# Side-chain preferences of a minibinder against a Bacteroidales sugar kinase

The surface that the binder covers on this Bacteroidales sugar kinase consists of a short strand, the loop leading into it, and neighboring helices with largely hydrophobic side chains. The binder is a miniprotein of 89 residues. All structures and binding outcomes here are computed predictions, and none comes from an experiment.

Target sequence: MDTYERLTKTKELAAYLQSYIIIKGSWSTVVTPEGNCYFNPTGNPGMATAGSGDVLTGILAALLAQGYTQEDACRLGVYVHGLAGDIAAEEKGEIGTTSSDLIDALPTAWKKLTETKGRFTKE

Starting binder sequence: SNIIIIPYPIGLKQFIIADIEEKKDYLELTLVPKNGGKPLVVRLDKEKIGDSPEGIYEELLYKIYGVEVKDEDSDETIENKVKNAILAQ

A model of the two together, with the target as the first chain:
């Protein structure tokens, strides 16, 4: 299944289920129930490691528990997950990055995000 | 204009689908509750769900809530089945 076909089918499913769906990749895509797609600009190929998806899942759960909307949790979650991966890759190279390295980079990723005036604020 | 409200799948709005992984005989979905509860990993048999979003929806309700959706069920009936399943947990 090519990338275009996968996106089209995912948009149909998201609309039917009325759910947000994340398509994983080096640069993840957030598909909304309304058919919008947000293409995440953070992340790198080194994040294709065992446990990387579990780290993202944990980030999403934590953001939702803090009261973020589903859309904001998805967009912020994939962004900070990818940023943590980029920080880890800068330190250890893309090939050497593990899921533990992603977790260790999360505090730095959050700090970088809060130091910028971006749209990913809790409101 | 008279717009017929398309029935939205009851019981799944509260989840983000964080991943869909296709395997030979099943799809594996990772669901994250919107209020930050424990994520769920659900396996959907491809033979049962077919090629449609409806099949995925019905099997998700069964796997998550133990709810069987029948062709004659109204949206209200489905909602009550899901509500009762949640209260029984």
């Amino acid at each position: 299944m090519d990338t275009y076909e996968r996106l089209t089918k995912t948009k149909e499913l998201a609309a039917y289920l009325q759910s947000y769906i994340i398509i994983k990749g080096s640069w993840s895509t957030v598909v909304t129930p309304e058919g919008n797609c947000y293409f995440n600009p953070t992340g790198n190929p080194g994040m294709a490691t065992a446990g990387s998806g579990d780290v993202l899942t944990g980030i999403l759960a934590a953001l939702l528990a803090q009261g973020y909307t589903q859309e904001d949790a998805c967009r912020l979650g994939v962004y900070v997950h990818g940023l943590a991966g980029d920080i880890a890759a800068e330190e250890k190279g893309e090939i050497g990055t593990t899921s533990s390295d992603l977790i260790d980079a999360l505090p730095t990723a959050w700090k970088k995000l809060t130091e910028t005036k971006g749209r990913f604020t809790k409101e | 204009s008279n717009i017929i409200i398309i029935p939205y799948p009851i019981g799944l709005k509260q989840f983000i689908i964080a991943d869909i992984e296709e395997k030979k005989d099943y799809l594996e979905l990772t669901l994250v509750p919107k209020n930050g509860g424990k994520p769920l990993v659900v396996r959907l048999d491809k033979e049962k769900i077919g090629d449609s979003p409806e099949g995925i929806y019905e099997e998700l309700l069964y796997k998550i809530y133990g709810v069987e959706v029948k062709d004659e069920d109204s949206d209200e009936t489905i909602e009550n089945k899901v509500k009762n399943a949640i209260l029984a947990q």

In the starting model, the binder's first strand pairs with the target backbone at Y20 and I22. Its second strand lies against target L60, A61 and L64, and its second helix covers target L13, Y16 and L17. Each variant is made from, and compared with, the parent, meaning the best design up to that point. Mutations are carried forward only where stated.

## 1. I5N

I5N is predicted to improve binding, and the variant becomes the parent. Position 5 lies in the binder's N-terminal loop, where neither isoleucine nor asparagine makes a lasting contact with the target. A polar amide may suit an exposed loop, but the contacts do not explain the gain.

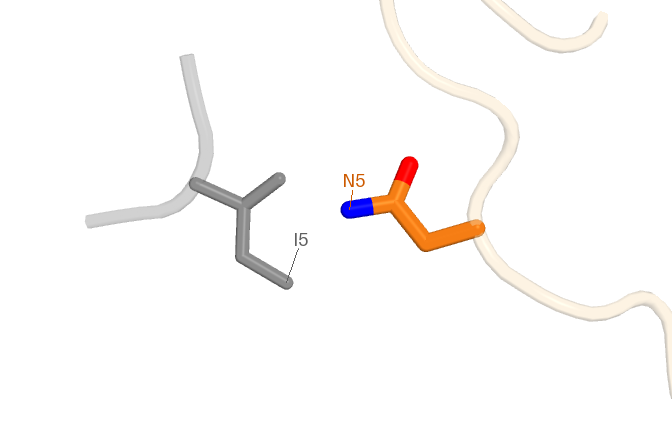
I5N, with the old binder laid onto the new pose, the old side chain in gray and the new in orange; target residues, blue in these close-ups, are too distant to appear. Here and below, any dashes link polar atoms that lie close in one sampled model; the text goes by what most predictions agree on, which may be fewer bonds.

## 2. P9A

P9A leaves computed binding about the same. Proline in the binder's first helix rests against target L17, whereas alanine keeps no consistent contact. Neither the rigid ring nor its packing appears necessary.

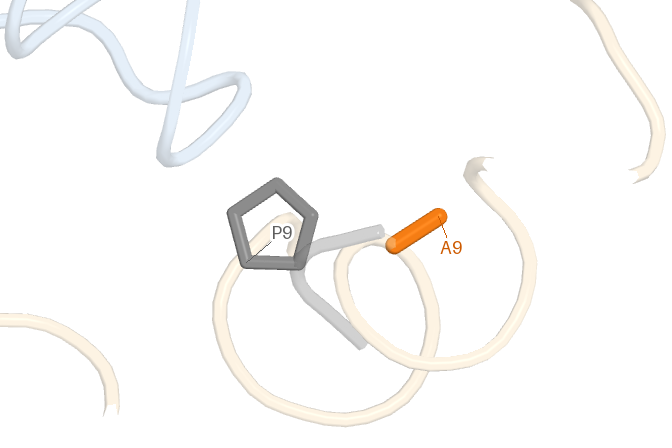
P9A, with the old binder overlaid on the new pose and no target residue near enough to draw.

## 3. I17W/D19R

I17W/D19R is predicted to be severely damaging. In the parent's first strand, I17 packs against target S19 and I21 and forms backbone hydrogen bonds with target Y20 and I22, while D19 makes a salt bridge to target K24. The variant cannot be placed reliably on the target. A bulky indole could disturb strand pairing, and arginine could repel the lysine, but this variant does not separate the effects.

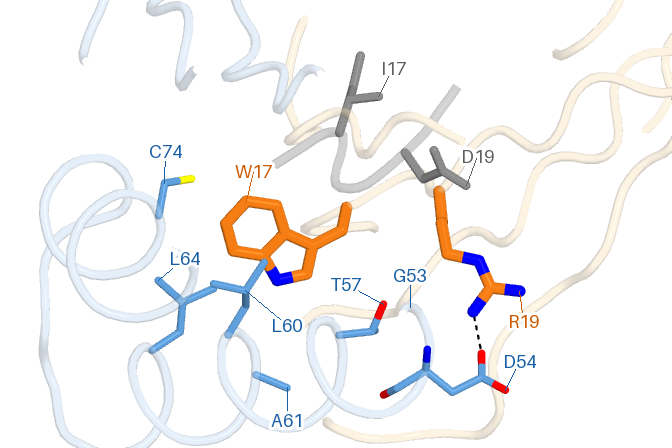
I17W/D19R, shown with target residues including D54, T57, L60 and L64.

## 4. K13E/V32A

Computed binding goes down sharply with K13E/V32A. Binder K13, in the first helix, lies against target Q18 and has a backbone hydrogen bond to target Q70; glutamate only grazes that region. On the second strand, V32 meets target L60, A61 and L64, whereas alanine scarcely reaches L64. Binder P53 also loses contact with target L13. Lost hydrophobic packing, the charge reversal or both may be responsible.

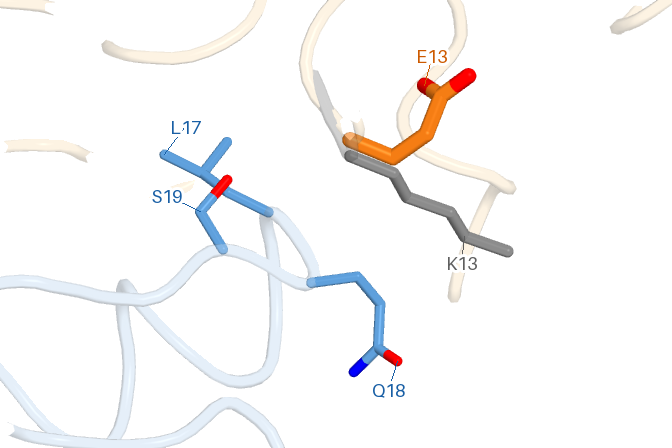
K13E beside target L17, Q18 and S19.

## 5. Q14R/I16F

Q14R/I16F is strongly disfavored by the calculation. The parent's loop residue Q14 only brushes target Q70, but I16, on the first strand, nestles among target Y20, L64, Q70 and C74. No dependable bound structure emerges for the variant. A phenyl ring may fit this pocket poorly, although the arginine could also contribute.

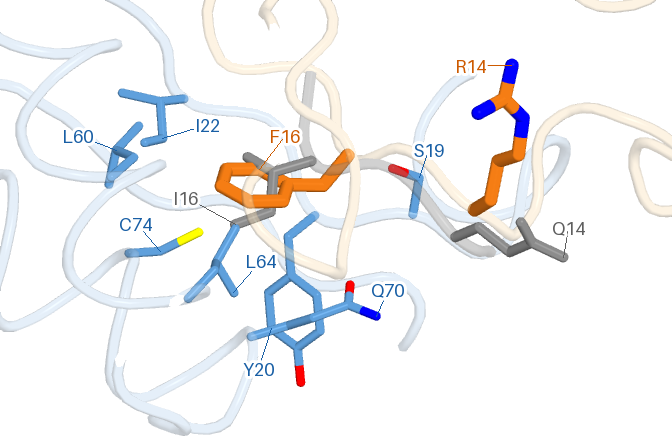
Q14R/I16F with target residues including Y20, L64, Q70 and C74.

## 6. K13Q/K34T

K13Q/K34T is predicted to be tolerated, without a gain. Glutamine at binder position 13 gives up packing against target Q18 but keeps the backbone hydrogen bond to target Q70. Threonine at loop position 34 touches that same Q70, as lysine does. Neither positive charge therefore seems essential.

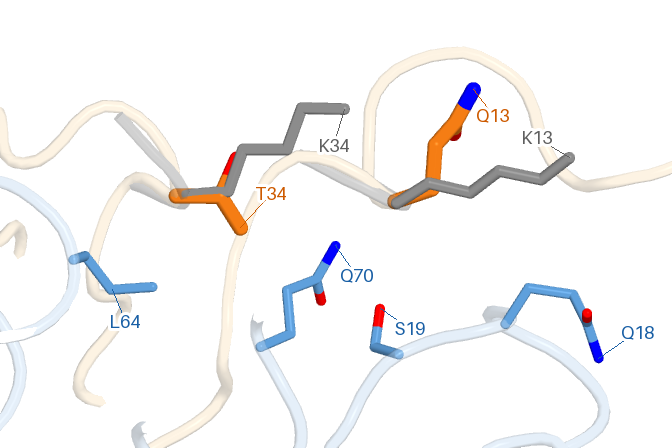
K13Q/K34T near target Q18, S19, L64 and Q70.

## 7. I16A/G37Y

I16A/G37Y is expected to reduce affinity greatly. Alanine makes only glancing contact with target Y20, Q70 and C74, and binder K13 loses its backbone hydrogen bond to Q70. In a binder loop, G37 skims target A61, while tyrosine finds no stable partner. An underfilled pocket at position 16 is a plausible cause, though replacing a flexible glycine may carry its own cost.

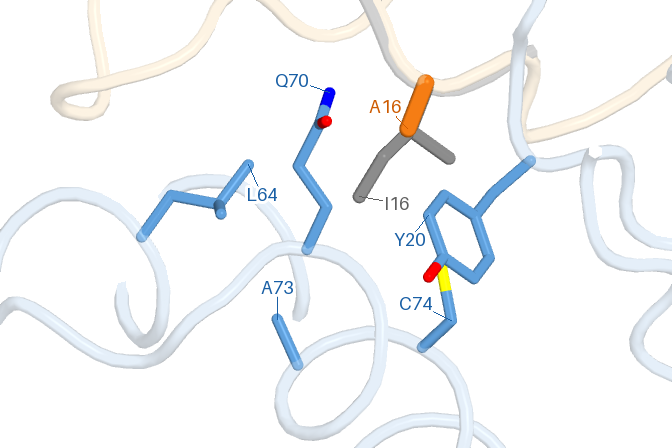
I16A among target Y20, L64, Q70, A73 and C74.

## 8. I17W

On its own, I17W is predicted to impair binding severely. As in variant 3, the parent's strand pairing gives way to an uncertain placement, so tryptophan suffices for the damage without D19R. Isoleucine is β-branched and favors strands, and the much larger indole probably cannot sit beside target S19 and I21 while the backbones stay paired.

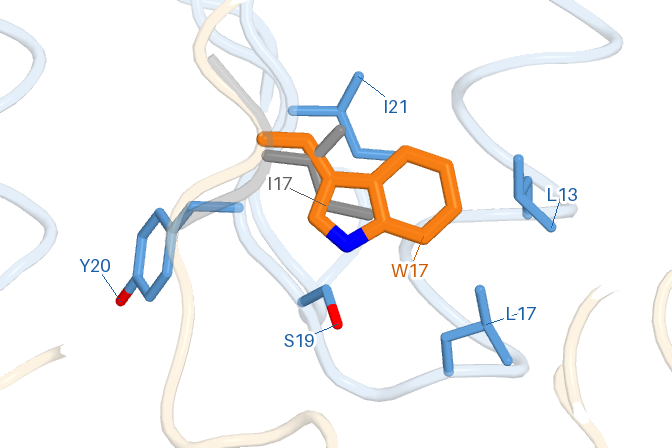
I17W with target L13, L17, S19, Y20 and I21.

## 9. V32T/E54M

The calculation heavily disfavors V32T/E54M. Threonine keeps valine's contacts with target L60 and A61 but loses L64. Methionine, in the binder's second helix, lies against target Y16 as glutamate does. Placing a hydroxyl on a hydrophobic patch may be costly, but the contact changes are modest and neither mutation is isolated.

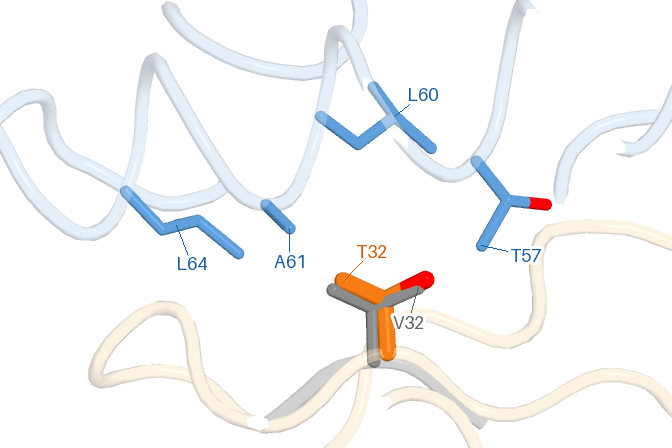
V32T facing target T57, L60, A61 and L64.

## 10. Y8F/L12G

Y8F/L12G has little effect on predicted binding. Both positions are in the binder's first helix, and neither aromatic residue at position 8 engages the target steadily here. Glycine gives up the packing of binder L12 against target L17 and its backbone hydrogen bond to target S19, suggesting that these contacts are dispensable.

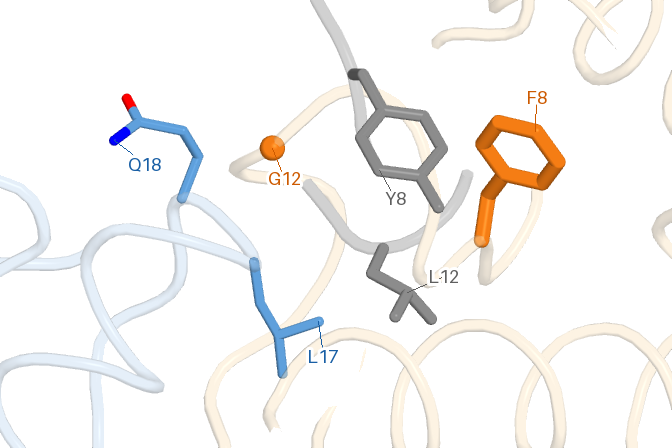
Y8F/L12G near target L17 and Q18, with the old binder superposed on the new pose.

## 11. P9A/Y57A

P9A/Y57A is predicted to be advantageous, and both mutations join I5N in the parent. In the second helix, Y57 contacts target Y16 and L17, whereas alanine touches only Y16. Binder A9 now meets target Q18 in place of proline's contact with L17, and binder Q14 gains a backbone hydrogen bond to target Q70. Because P9A alone is neutral, the gain likely comes from Y57A or from the combination. Removing the large ring may let the binder settle more comfortably.

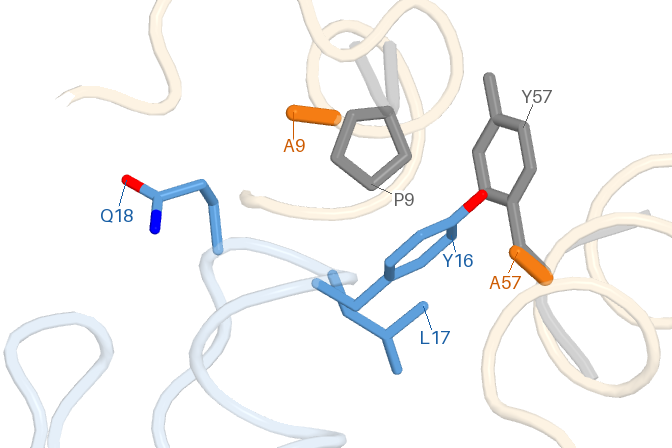
P9A/Y57A alongside target Y16, L17 and Q18.

## 12. F15Y/V32M

Computed binding holds level with F15Y/V32M. Position 15, on the binder's first strand, retains its backbone hydrogen bond to target S19. Methionine keeps contact with target L60 and A61 and exchanges L64 for T57. Losing L64 is thus not necessarily harmful, and comparison with variants 4 and 9 suggests that position 32 mainly needs sufficient nonpolar surface.

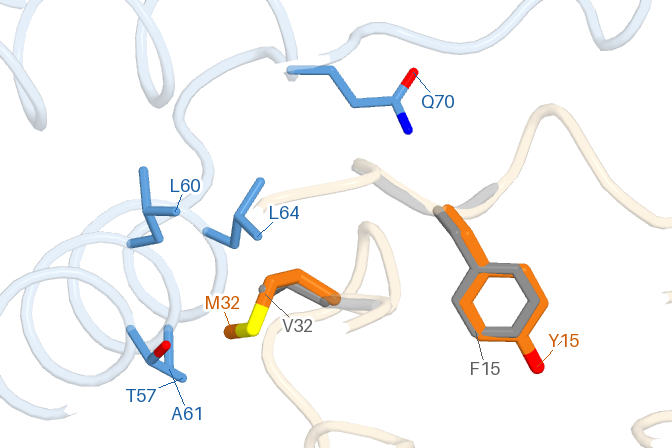
F15Y/V32M with target T57, L60, A61, L64 and Q70.

## 13. I16F/P53Y

I16F/P53Y causes a large drop in predicted binding. Phenylalanine retains target L64 and C74, adds Y20 and L60, and loses Q70. In the second helix, tyrosine keeps proline's packing against target E12, L13 and Y16, and adds hydrogen bonds to target E12 and the backbone of target K9.

Elsewhere, however, binder K13 and Q14 lose their backbone hydrogen bonds to target Q70, and binder V32 separates from target L64. The larger rings may gain local contacts by displacing their neighbors. I16F is shared with variant 5, which casts suspicion on it without isolating it.

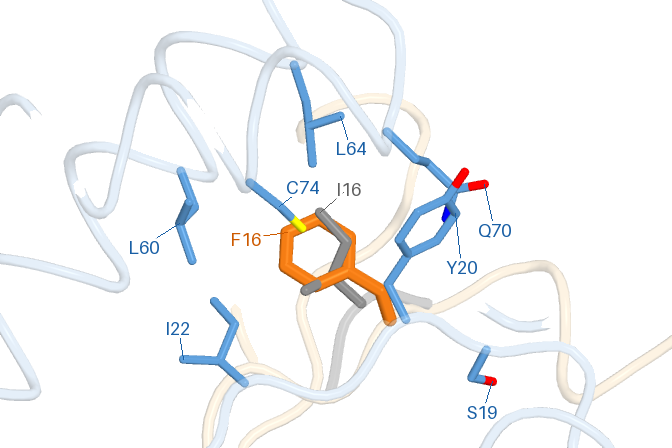
I16F amid target residues including Y20, L60, L64, Q70 and C74.

## 14. I16T

I16T is predicted to be highly damaging. Threonine touches target Y20 and hydrogen-bonds to target Q70, but lacks isoleucine's packing against L64 and C74. Nearby, a backbone hydrogen bond to Q70 shifts from binder Q14 to F15, and binder L12 gains contact with target L17. The new polar interaction apparently cannot replace a hydrophobic fit. Together with the alanine and phenylalanine variants, this points to a pocket selective for both shape and nonpolar character.

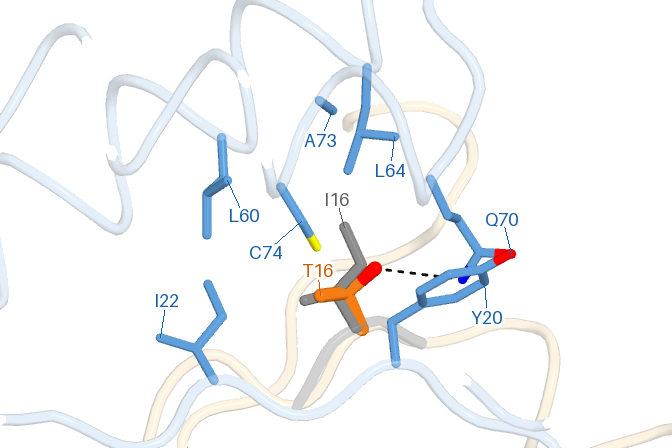
I16T with target residues including Y20, L64, Q70 and C74.

## 15. I3R/I4S

I3R/I4S is expected to enhance affinity, and the pair is carried into the parent. Neither isoleucine in the binder's N-terminal loop holds a target contact, and their replacements only brush target Y16. Binder N5, however, gains a hydrogen bond to the backbone of Y16. A more polar loop may position that asparagine better, though the credit cannot be assigned to either mutation.

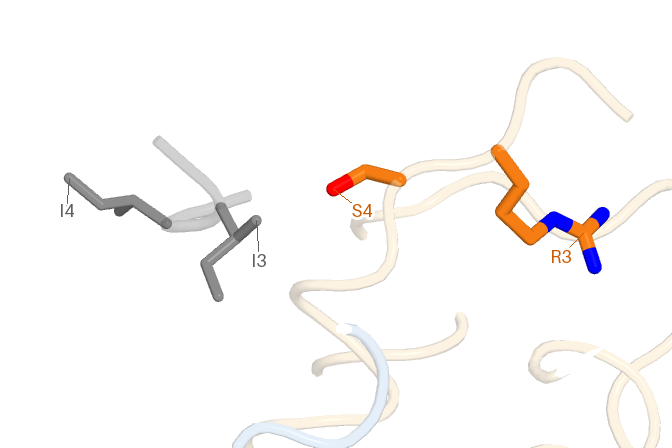
I3R/I4S, with the old binder laid onto the new pose and no target residue within drawing distance.

## 16. P53D/A57S

With P53D/A57S, computed binding falls steeply. The parent's P53 rests on target L13 and Y16, and its A57 also meets Y16, whereas the variant has no trustworthy bound arrangement. Both mutations make this helix face more polar, which probably suits the hydrophobic target surface poorly. Aspartate in particular is costly to remove from water.

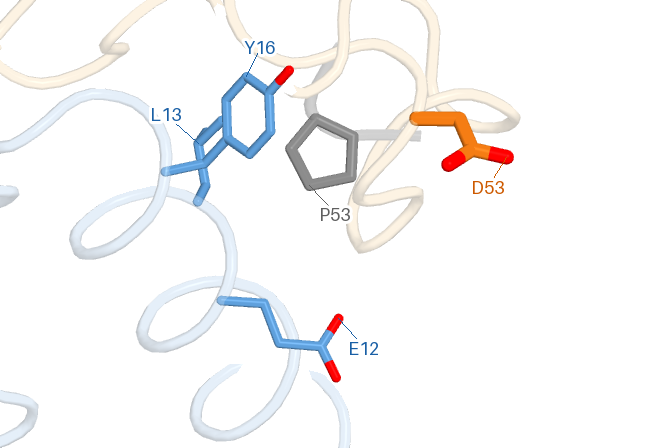
P53D near target E12, L13 and Y16, with the variant laid onto the parent's pose.

## 17. L12M/Q14R

The calculation is essentially indifferent to L12M/Q14R. Methionine preserves the backbone hydrogen bond to target S19 and adds packing against target L17. Arginine loses the backbone hydrogen bond to target Q70, and binder F15 loses its own to target S19. These changes may offset one another. Tolerance of Q14R here, albeit in a different parent, further implicates I16F in variant 5.

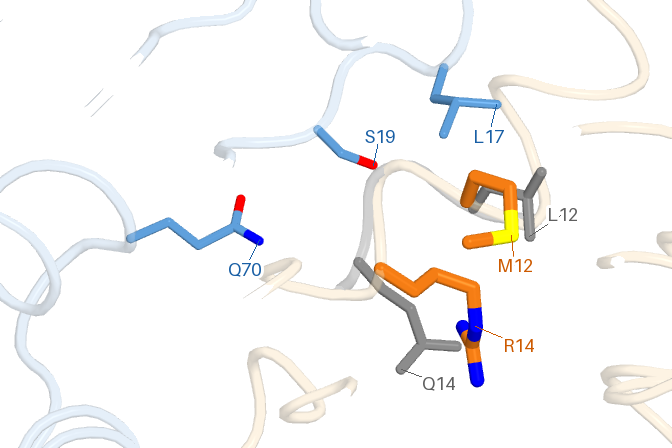
L12M/Q14R beside target L17, S19 and Q70.

## 18. I56V

I56V is predicted to be neutral. Both side chains reach target L13 from the binder's second helix, so isoleucine's additional carbon appears to contribute little.

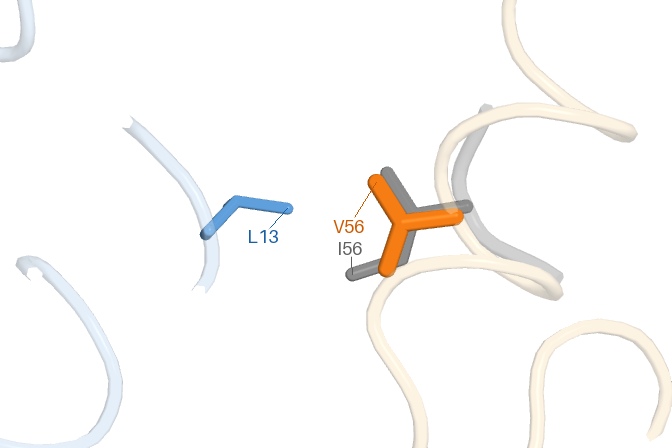
I56V next to target L13.

## 19. A57V

A57V is predicted to impair binding, so the parent keeps alanine. Valine retains contact with target Y16 and also reaches target L17, as binder L12 now does. The added contacts bring no benefit. Like the original tyrosine, valine may take up too much room here, and its β-branching is also less suited to a helix.

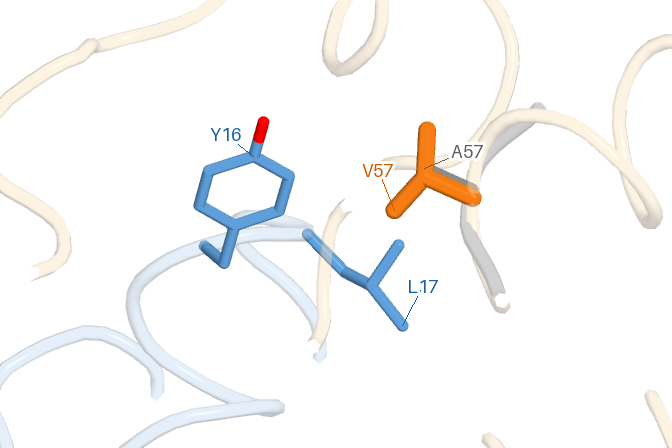
A57V against target Y16 and L17.

## The best design and what the target favors

The best design is variant 15, which carries I3R/I4S/I5N/P9A/Y57A. Its predicted binding is far better than that of the starting binder, and its interface is modelled with confidence.

Final binder sequence: SNRSNIPYAIGLKQFIIADIEEKKDYLELTLVPKNGGKPLVVRLDKEKIGDSPEGIAEELLYKIYGVEVKDEDSDETIENKVKNAILAQ

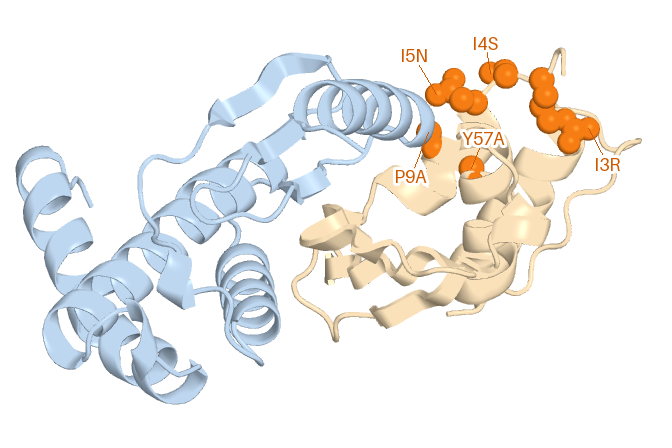
The whole final complex, with the target in pale blue, the binder in pale orange and side chains that differ from the start as orange spheres.

The predictions favor an interface centered on the binder's first strand. Isoleucine at position 16 fills the pocket formed by target L64, Q70 and C74, and every variant with a smaller, polar or aromatic replacement fares much worse. Isoleucine at position 17 supports backbone pairing with target Y20 and I22, where tryptophan is strongly disfavored. Binder D19 keeps its salt bridge to target K24, although its contribution is not tested alone.

On either side, the predictions favor nonpolar residues of moderate size: valine or methionine at binder position 32 against target L60 and A61, and proline at 53 and isoleucine or valine at 56 against target L13. The evidence for positions 32 and 53 comes only from paired mutations. Small alanine is preferred at binder position 57 beside target Y16, as are polar residues in the N-terminal loop, while the first helix accepts several substitutions.

The calculations argue against adding polarity to the hydrophobic contacts, and against extra bulk at binder positions 16, 17 and 57, even when a larger side chain would touch more of the target.